Swaps in a helical minibinder against a STAS/SEC14 domain protein

The target was a STAS/SEC14 domain-containing protein from a Verrucomicrobiota bacterium.

Target sequence: MEILPDIQFHEDLHLIVWKPRGILDEAAVNKILADLVRREATAAKPFNRFCDLSAVESFHLTFKYVFHLALHRRLSYAGREPVKSAFYVTHPEAAHIVKIHALLTDFSPLDVKMFEERKAAAKWLGVPVESLTMP

Starting binder sequence: SEKEELDEEYERLVRKLGFLLQMLVELIREKERNGEMNEEKYKKIVKKMAILIKMVEEIEEELEEVEEEEQ

Predicted structure:
């Protein structure tokens, strides 16, 4: 049994890569947000994000949670430079949740986009596609 | 279809919530800058968001029922 990191920071690219596996629930999302807050507390600017949802087997996230998350993220980034959040999706349930997140963060510094190909996400983020692969 | 109509209403309500969130953030930032904000507007926005959240959750339940009946 091996526990691999599902989070990787690329300080040279100002990018976080996240690839959750199994059940994506509130605890998993809260954990990545806490890590991001800690890293951004000492960074000159927020990190761009790439989230690979292709290894998620099930989503345990309510609309109410996603709504409160959007409020919290809007307040955290209000008045700051735009942050790109790229989501790689391969399943309709993932696409649905990302669509809700994008709609609830519209008109905010969080620029959320969905991608069906990693190469397209890399181009949008301005990073090598190899940087989006988790070991 | 009934599913299509529910999906359209769902998306419409979520977009309204996104807009209300923007308005709420602007009020909170106004208070941070000026020490005060329009408290009546704040309360109206919070109440409207609560109503819309309930409506969205009701549509989610209706969508689950429609999908189960189609199986």
């Amino acid at each position: 049994m091996e526990i691999l990191p599902d989070i990787q920071f690329h300080e040279d690219l100002h990018l976080i890569v996240w690839k959750p596996r199994g059940i994506l629930d509130e605890a998993a999302v809260n954990k990545i947000l806490a890590d991001l807050v800690r890293r951004e507390a000492t960074a000159a600017k927020p990190f761009n994000r790439f989230c690979d949802l292709s290894a998620v087997e099930s989503f345990h996230l309510t609309f109410k949670y996603v709504f409160h998350l959007a409020l919290h993220r809007r307040l955290s980034y209000a008045g700051r430079e735009p942050v790109k959040s790229a989501f790689y999706v391969t399943h309709p349930e993932a696409a649905h949740i990302v669509k809700i997140h994008a709609l609830l963060t519209d008109f905010s510094p969080l620029d959320v986009k969905m991608f069906e190909e990693r190469k397209a996400a890399a181009k949008w983020l301005g990073v090598p596609v190899e940087s989006l692969t988790m070991p | 279809s009934e599913k299509e109509e529910l999906d359209e209403e769902y998306e419409r309500l979520v977009r309204k919530l996104g807009f209300l969130l923007q308005m709420l953030v602007e009020l909170i930032r106004e208070k941070e800058r000026n020490g005060e904000m329009n408290e009546e507007k704040y309360k109206k926005i919070v109440k409207k968001m609560a109503i819309l959240i309930k409506m969205v959750e009701e549509i989610e339940e209706e969508l689950e029922e429609v999908e189960e009946e189609e199986q």

All structures and outcomes here are computed predictions of the interface, and none has been checked by experiment.

The first mutant, E60→I, ranked far worse than the starting design, which served as the reference. E60, in the binder's second helix, had only grazed the target's F63, and with isoleucine there the binder could not be placed reliably. A greasy side chain beside a phenylalanine might seem a natural fit, but the swap also removed a negative charge and put a branch next to the backbone. So faint an original contact did not explain so large a drop.

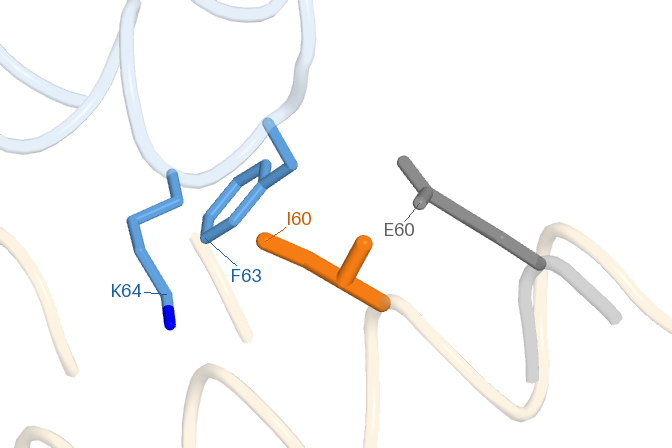
E60→I near the target's F63 and K64, with the mutant laid onto the earlier design's pose; in the close-ups the old side chain is gray, the new one orange and target residues blue. The close-ups each come from a single predicted structure, whose polar contacts are dashed; the description keeps to bonds found in a majority of the models.

With V25→A, in the binder's first helix, the modelled interface deteriorated. The valine had rested against the target's R74 and L75, whereas the alanine mutant gave no dependable pose. Trimming the side chain to a methyl group probably left too little surface to cover the leucine and the hydrocarbon stem of the arginine.

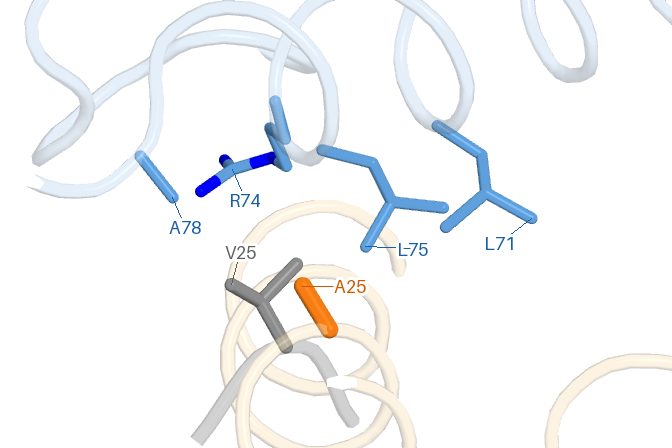
V25→A with the target's L71, R74, L75 and A78.

The double mutant I28→R/E60→D ranked lower than the reference. The binder's I28, a turn beyond V25, had lain against the target's L75, and E60 had brushed F63; after the swaps the binding position was uncertain. Arginine brought a charge to a hydrophobic contact, and aspartate held the acid of position 60 on a shorter arm. Either or both could have been responsible.

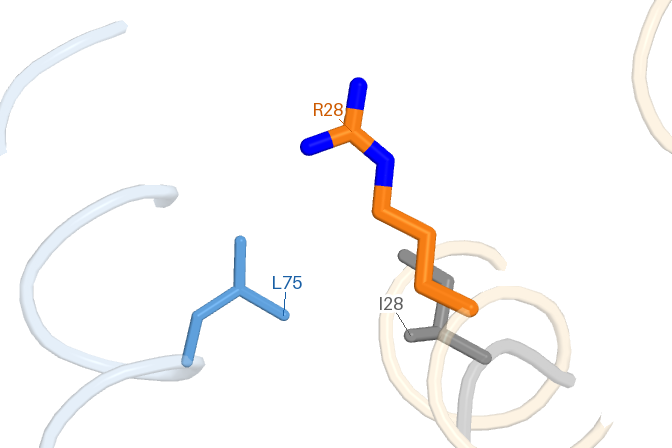
I28→R beside the target's L75.

I28→F was computed to be unfavorable. Phenylalanine met the target's L75 just as isoleucine had, so the contacts alone did not account for the loss. A flat, rigid ring may have fitted the leucine less well than a compact aliphatic side chain did.

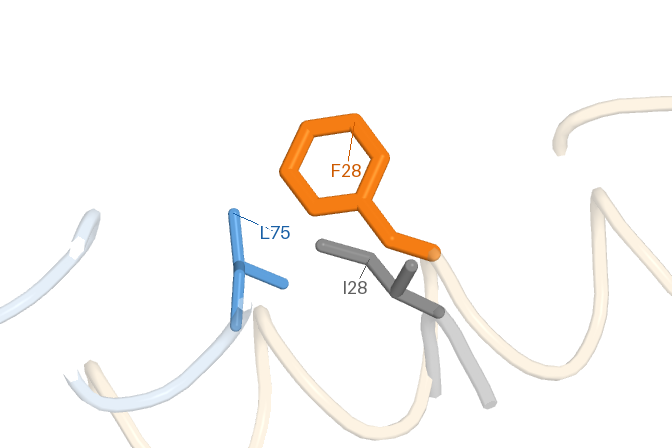
I28→F beside the target's L75.

Q22→A ranked better and became the reference. This first-helix position lay at the edge of the interface, where glutamine had made only glancing contact with the target's R74 and F107, and alanine did the same. The contacts offered no explanation. Alanine favors helix formation and has no flexible side chain to immobilize, which may have helped where the glutamine was contributing little.

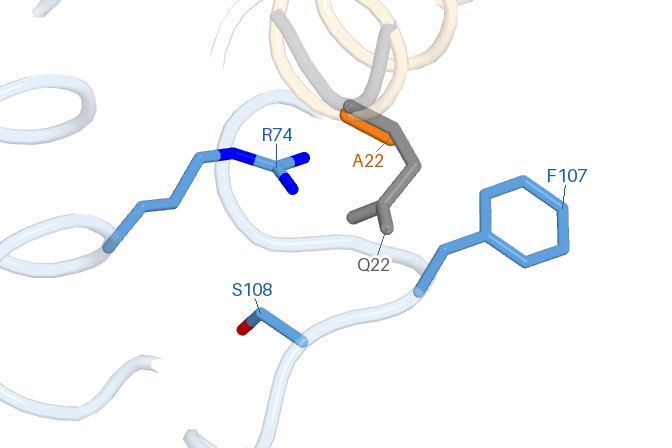
Q22→A with the target's R74, F107 and S108.

Made on that new reference, L21→M ranked worse. The binder's L21 sat in the middle of the binding face, among the target's F67, L71, R74 and L104. Methionine kept these neighbors and also reached A70, while the binder's L24 picked up contact with L71. Touching more of the target was therefore not enough. Possibly the flexible methionine cost more to hold in place than its extra nonpolar contact returned.

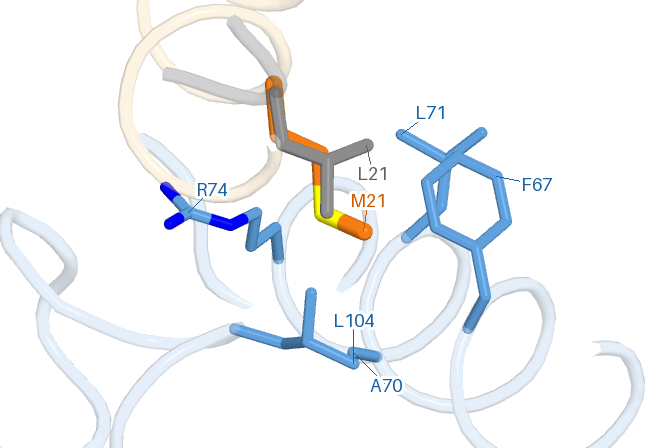
L21→M among the target's F67, A70, L71, R74 and L104.

The modelled interface deteriorated sharply with Y10→R/R15→E, both in the first helix. The binder's Y10 had lain across the target's H96 and I100; arginine stayed against H96 and hydrogen-bonded to it, but lost I100. At position 15, glutamate leaned on the target's L103 as arginine had, and elsewhere the binder's E57 came into contact with F63. Losing the aromatic cover over I100 was a plausible cause, though its effect could not be separated from the charge reversal at 15.

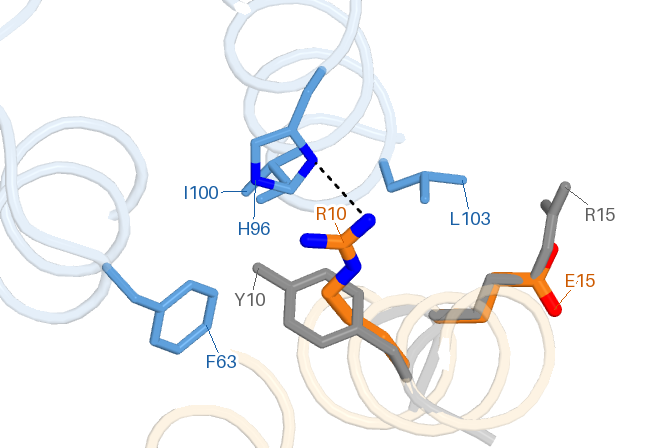
Y10→R/R15→E with the target's F63, H96, I100 and L103.

E60→T ranked far lower than the reference. The light touch of glutamate on the target's F63 gave way to no consistent contact at all. Threonine is polar, so the earlier result with isoleucine was unlikely to reflect greasiness alone. Both residues are uncharged, shorter than glutamate and branched at the beta carbon, a shape that helices accommodate less readily.

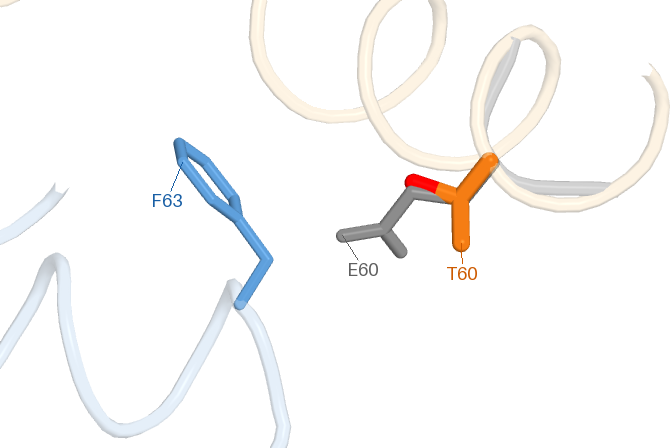
E60→T near the target's F63.

The pair F19→M/I28→A was computed to be unfavorable. In the reference, the binder's F19 had rested on the target's F107, and methionine made no lasting contact in its place. Alanine at 28 only skimmed L75, which isoleucine had covered. Each swap gave up hydrophobic contact, and the loss could not be assigned to one of them.

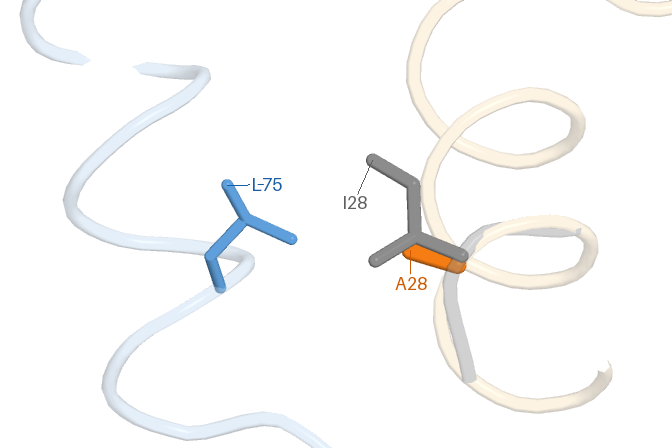
I28→A beside the target's L75.

With K41→A/M49→I the modelled interface improved, and this mutant became the reference, carrying Q22→A along. Both positions lay in the binder's second helix. Neither lysine nor alanine at 41 engaged the target consistently, while isoleucine at 49 sat against the target's F67 as methionine had. The stiffer isoleucine may have offered the ring a better-defined surface, or alanine may have steadied the helix. The swaps were not tried apart, so the credit stayed with the pair.

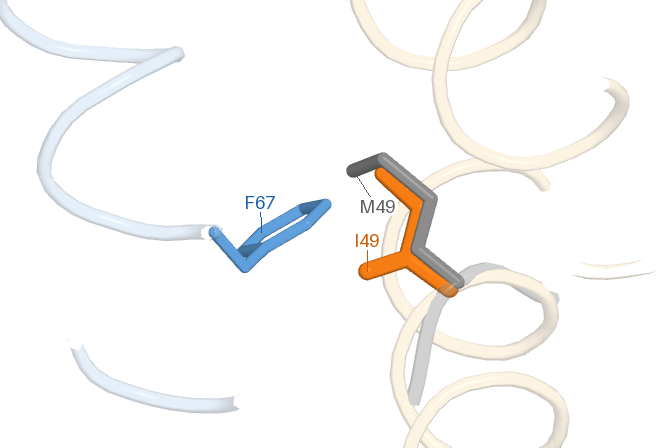
M49→I beside the target's F67.

R29→E ranked worse than the updated reference. The binder's R29, in the first helix, lay against A78 in a loop of the target, and glutamate kept that contact. In the starting design the arginine had also hydrogen-bonded to the backbone of A78, although that bond was no longer seen in the reference. The unchanged contact left the result unexplained; arginine's length or positive charge may have suited the exposed carbonyls of a loop better.

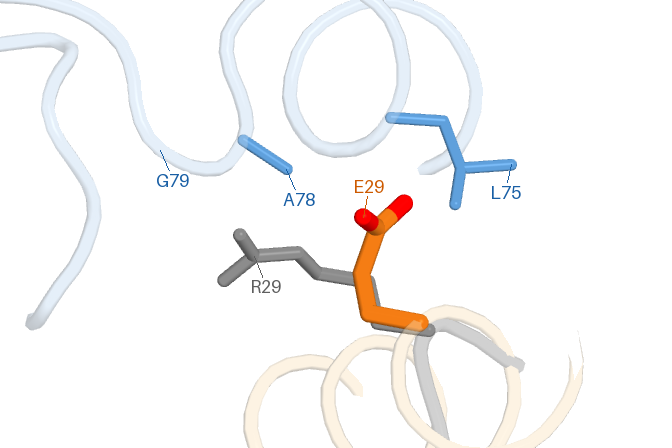
R29→E with the target's L75, A78 and G79.

I28→W was computed to be strongly unfavorable. Despite its size, tryptophan made only marginal contact with the target's L75, against which isoleucine had fitted closely. Together with the phenylalanine result, this suggested that the site had little use for aromatic bulk, and that the larger ring system was harder to seat.

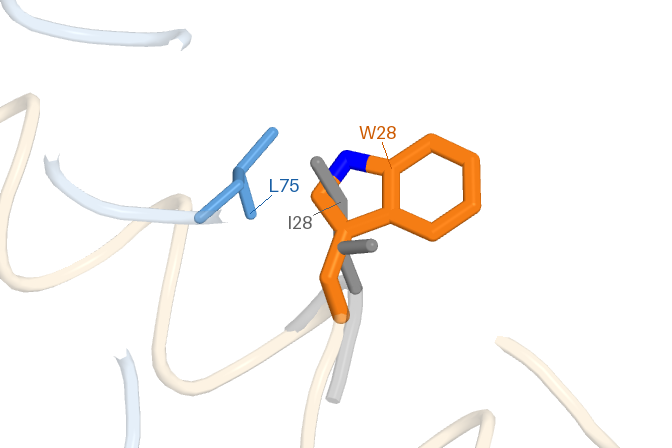
I28→W beside the target's L75.

The mutant I28→T also ranked lower. Threonine kept the beta branch of isoleucine, but it was smaller, carried a hydroxyl and scarcely reached the target's L75. With larger, smaller and more polar replacements all faring worse, position 28 appeared to need a medium-sized aliphatic side chain.

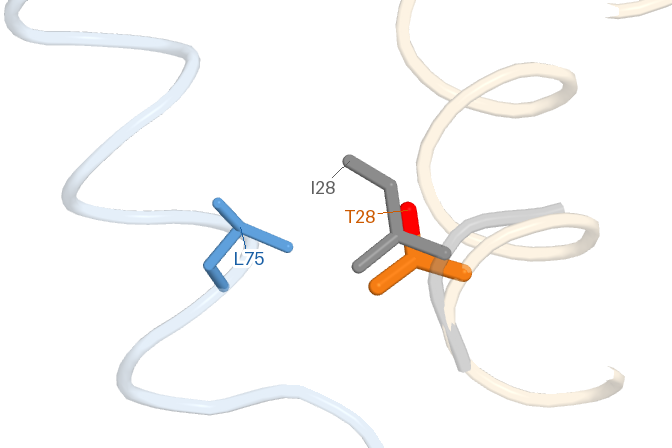
I28→T beside the target's L75.

For E60→N the ranking was far worse. Asparagine grazed the target's F63 much as glutamate had, so again the contacts did not explain the drop. Asparagine has no beta branch, which ruled out branching as the whole story. Every replacement tried at 60, including the aspartate in the double mutant, was shorter than glutamate and less inclined to form a helix. Reach, helix stability and, for the neutral replacements, lost charge were all possible causes.

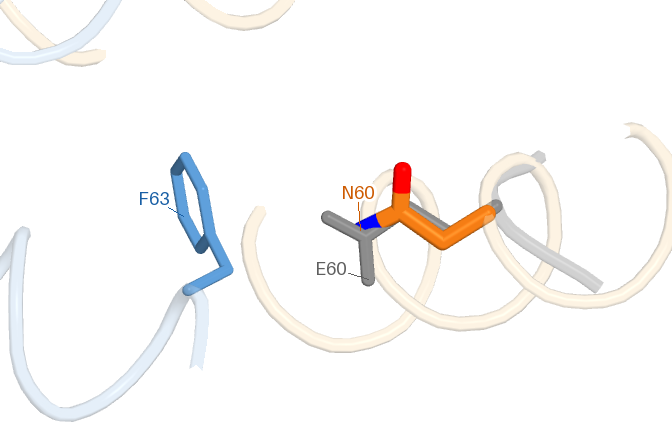
E60→N near the target's F63.

V14→I/R29→Q made the modelled interface deteriorate. The binder's V14 sat in a hydrophobic patch formed by the target's F63, I100, L103 and L104, and isoleucine touched the same residues. Glutamine at 29 likewise stayed against A78. The extra carbon at 14 may have crowded a filled site, or the arginine may have been missed, as the R29→E result suggested. Neither the contacts nor the paired design could settle which.

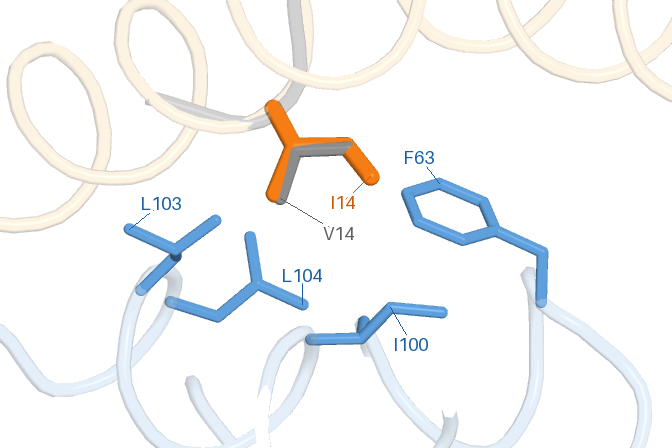
V14→I among the target's F63, I100, L103 and L104.

L21→D ranked far lower than the reference. Leucine had been enclosed by the target's F67, L71, R74 and L104, and with aspartate no trustworthy pose emerged. The nearby R74 might have seemed a partner for an acid. More likely, the short side chain placed its charge among hydrophobic residues, where shedding water is costly, and gave up much of the leucine's nonpolar surface.

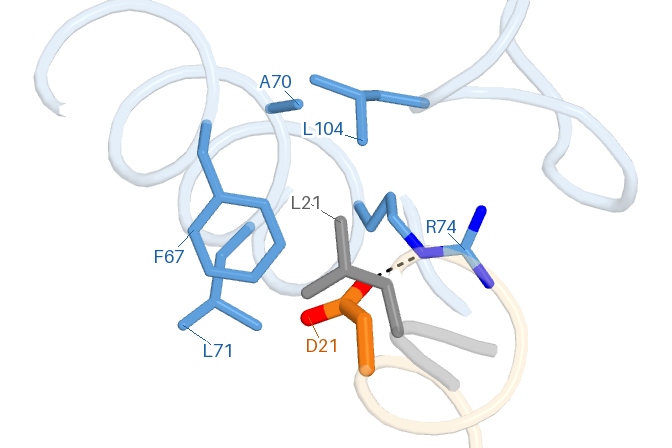
L21→D with the target's F67, A70, L71, R74 and L104.

L21→Q was computed to be favorable and became the reference. Glutamine retained leucine's contacts with the target's F67, L71 and R74, lost L104 and gained A70. Its amide also formed hydrogen bonds to the backbone of F67 and to R74. Methionine had reached A70 too and had ranked worse, so the hydrogen bonds were the likelier source of the gain. Unlike aspartate, glutamine was neutral and apparently long enough to lay its stem along the hydrophobic residues while its tip found polar partners.

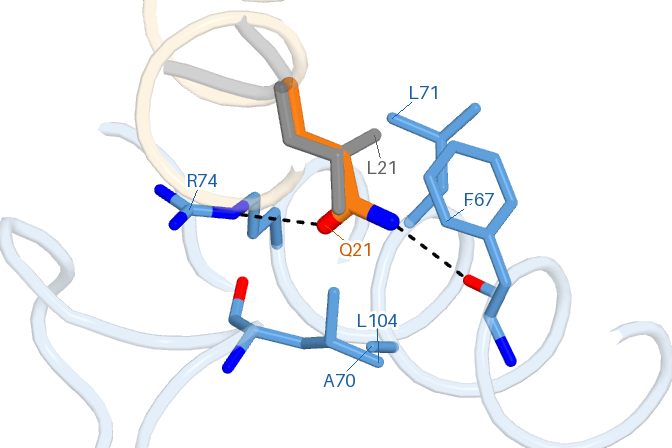
L21→Q with the target's F67, A70, L71, R74 and L104.

That mutant was the best design overall. It carried L21→Q/Q22→A/K41→A/M49→I, ranked far better than the starting design and had a confidently predicted interface.

Final binder sequence: SEKEELDEEYERLVRKLGFLQAMLVELIREKERNGEMNEEAYKKIVKKIAILIKMVEEIEEELEEVEEEEQ

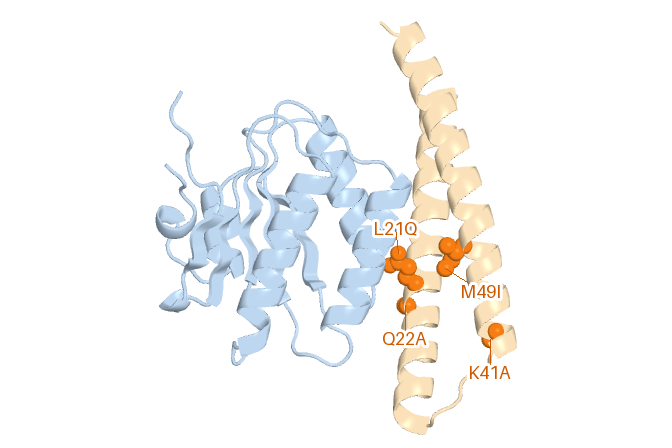
The whole final complex, with the target pale blue, the binder pale orange and the side chains that differ from the start shown as orange spheres.

Taken together, the predictions favored a binder that covered the target's hydrophobic helical surface with closely fitted side chains. On the first helix, V14 and L17 met the patch around the target's F63, F67, L103 and L104, while V25 and I28 covered L75. On the second, I49 and I53 met F67 and V56 met F63. Of these, positions 25 and 28 were tested singly: valine was preferred to alanine at 25, and isoleucine to aromatic or small polar residues at 28. At the central position 21, the predictions favored a long, neutral side chain able to hydrogen-bond to the target's F67 backbone and R74, and disfavored both methionine and a short acid.

Around this core, the best model kept the binder's Y10 over the target's H96 and I100, R15 against L103 and R29 against A78. It also held a salt bridge from the binder's E11 to K99 and a backbone hydrogen bond from G18 to R74, neither of which was probed by a swap. Alanine was favored at the peripheral position 22, and glutamate at 60 was worth keeping despite its minimal contact. The predictions argued against shrinking or overfilling the hydrophobic contacts, burying a charge among them, or assuming that a residue which hardly touched the target was free to change.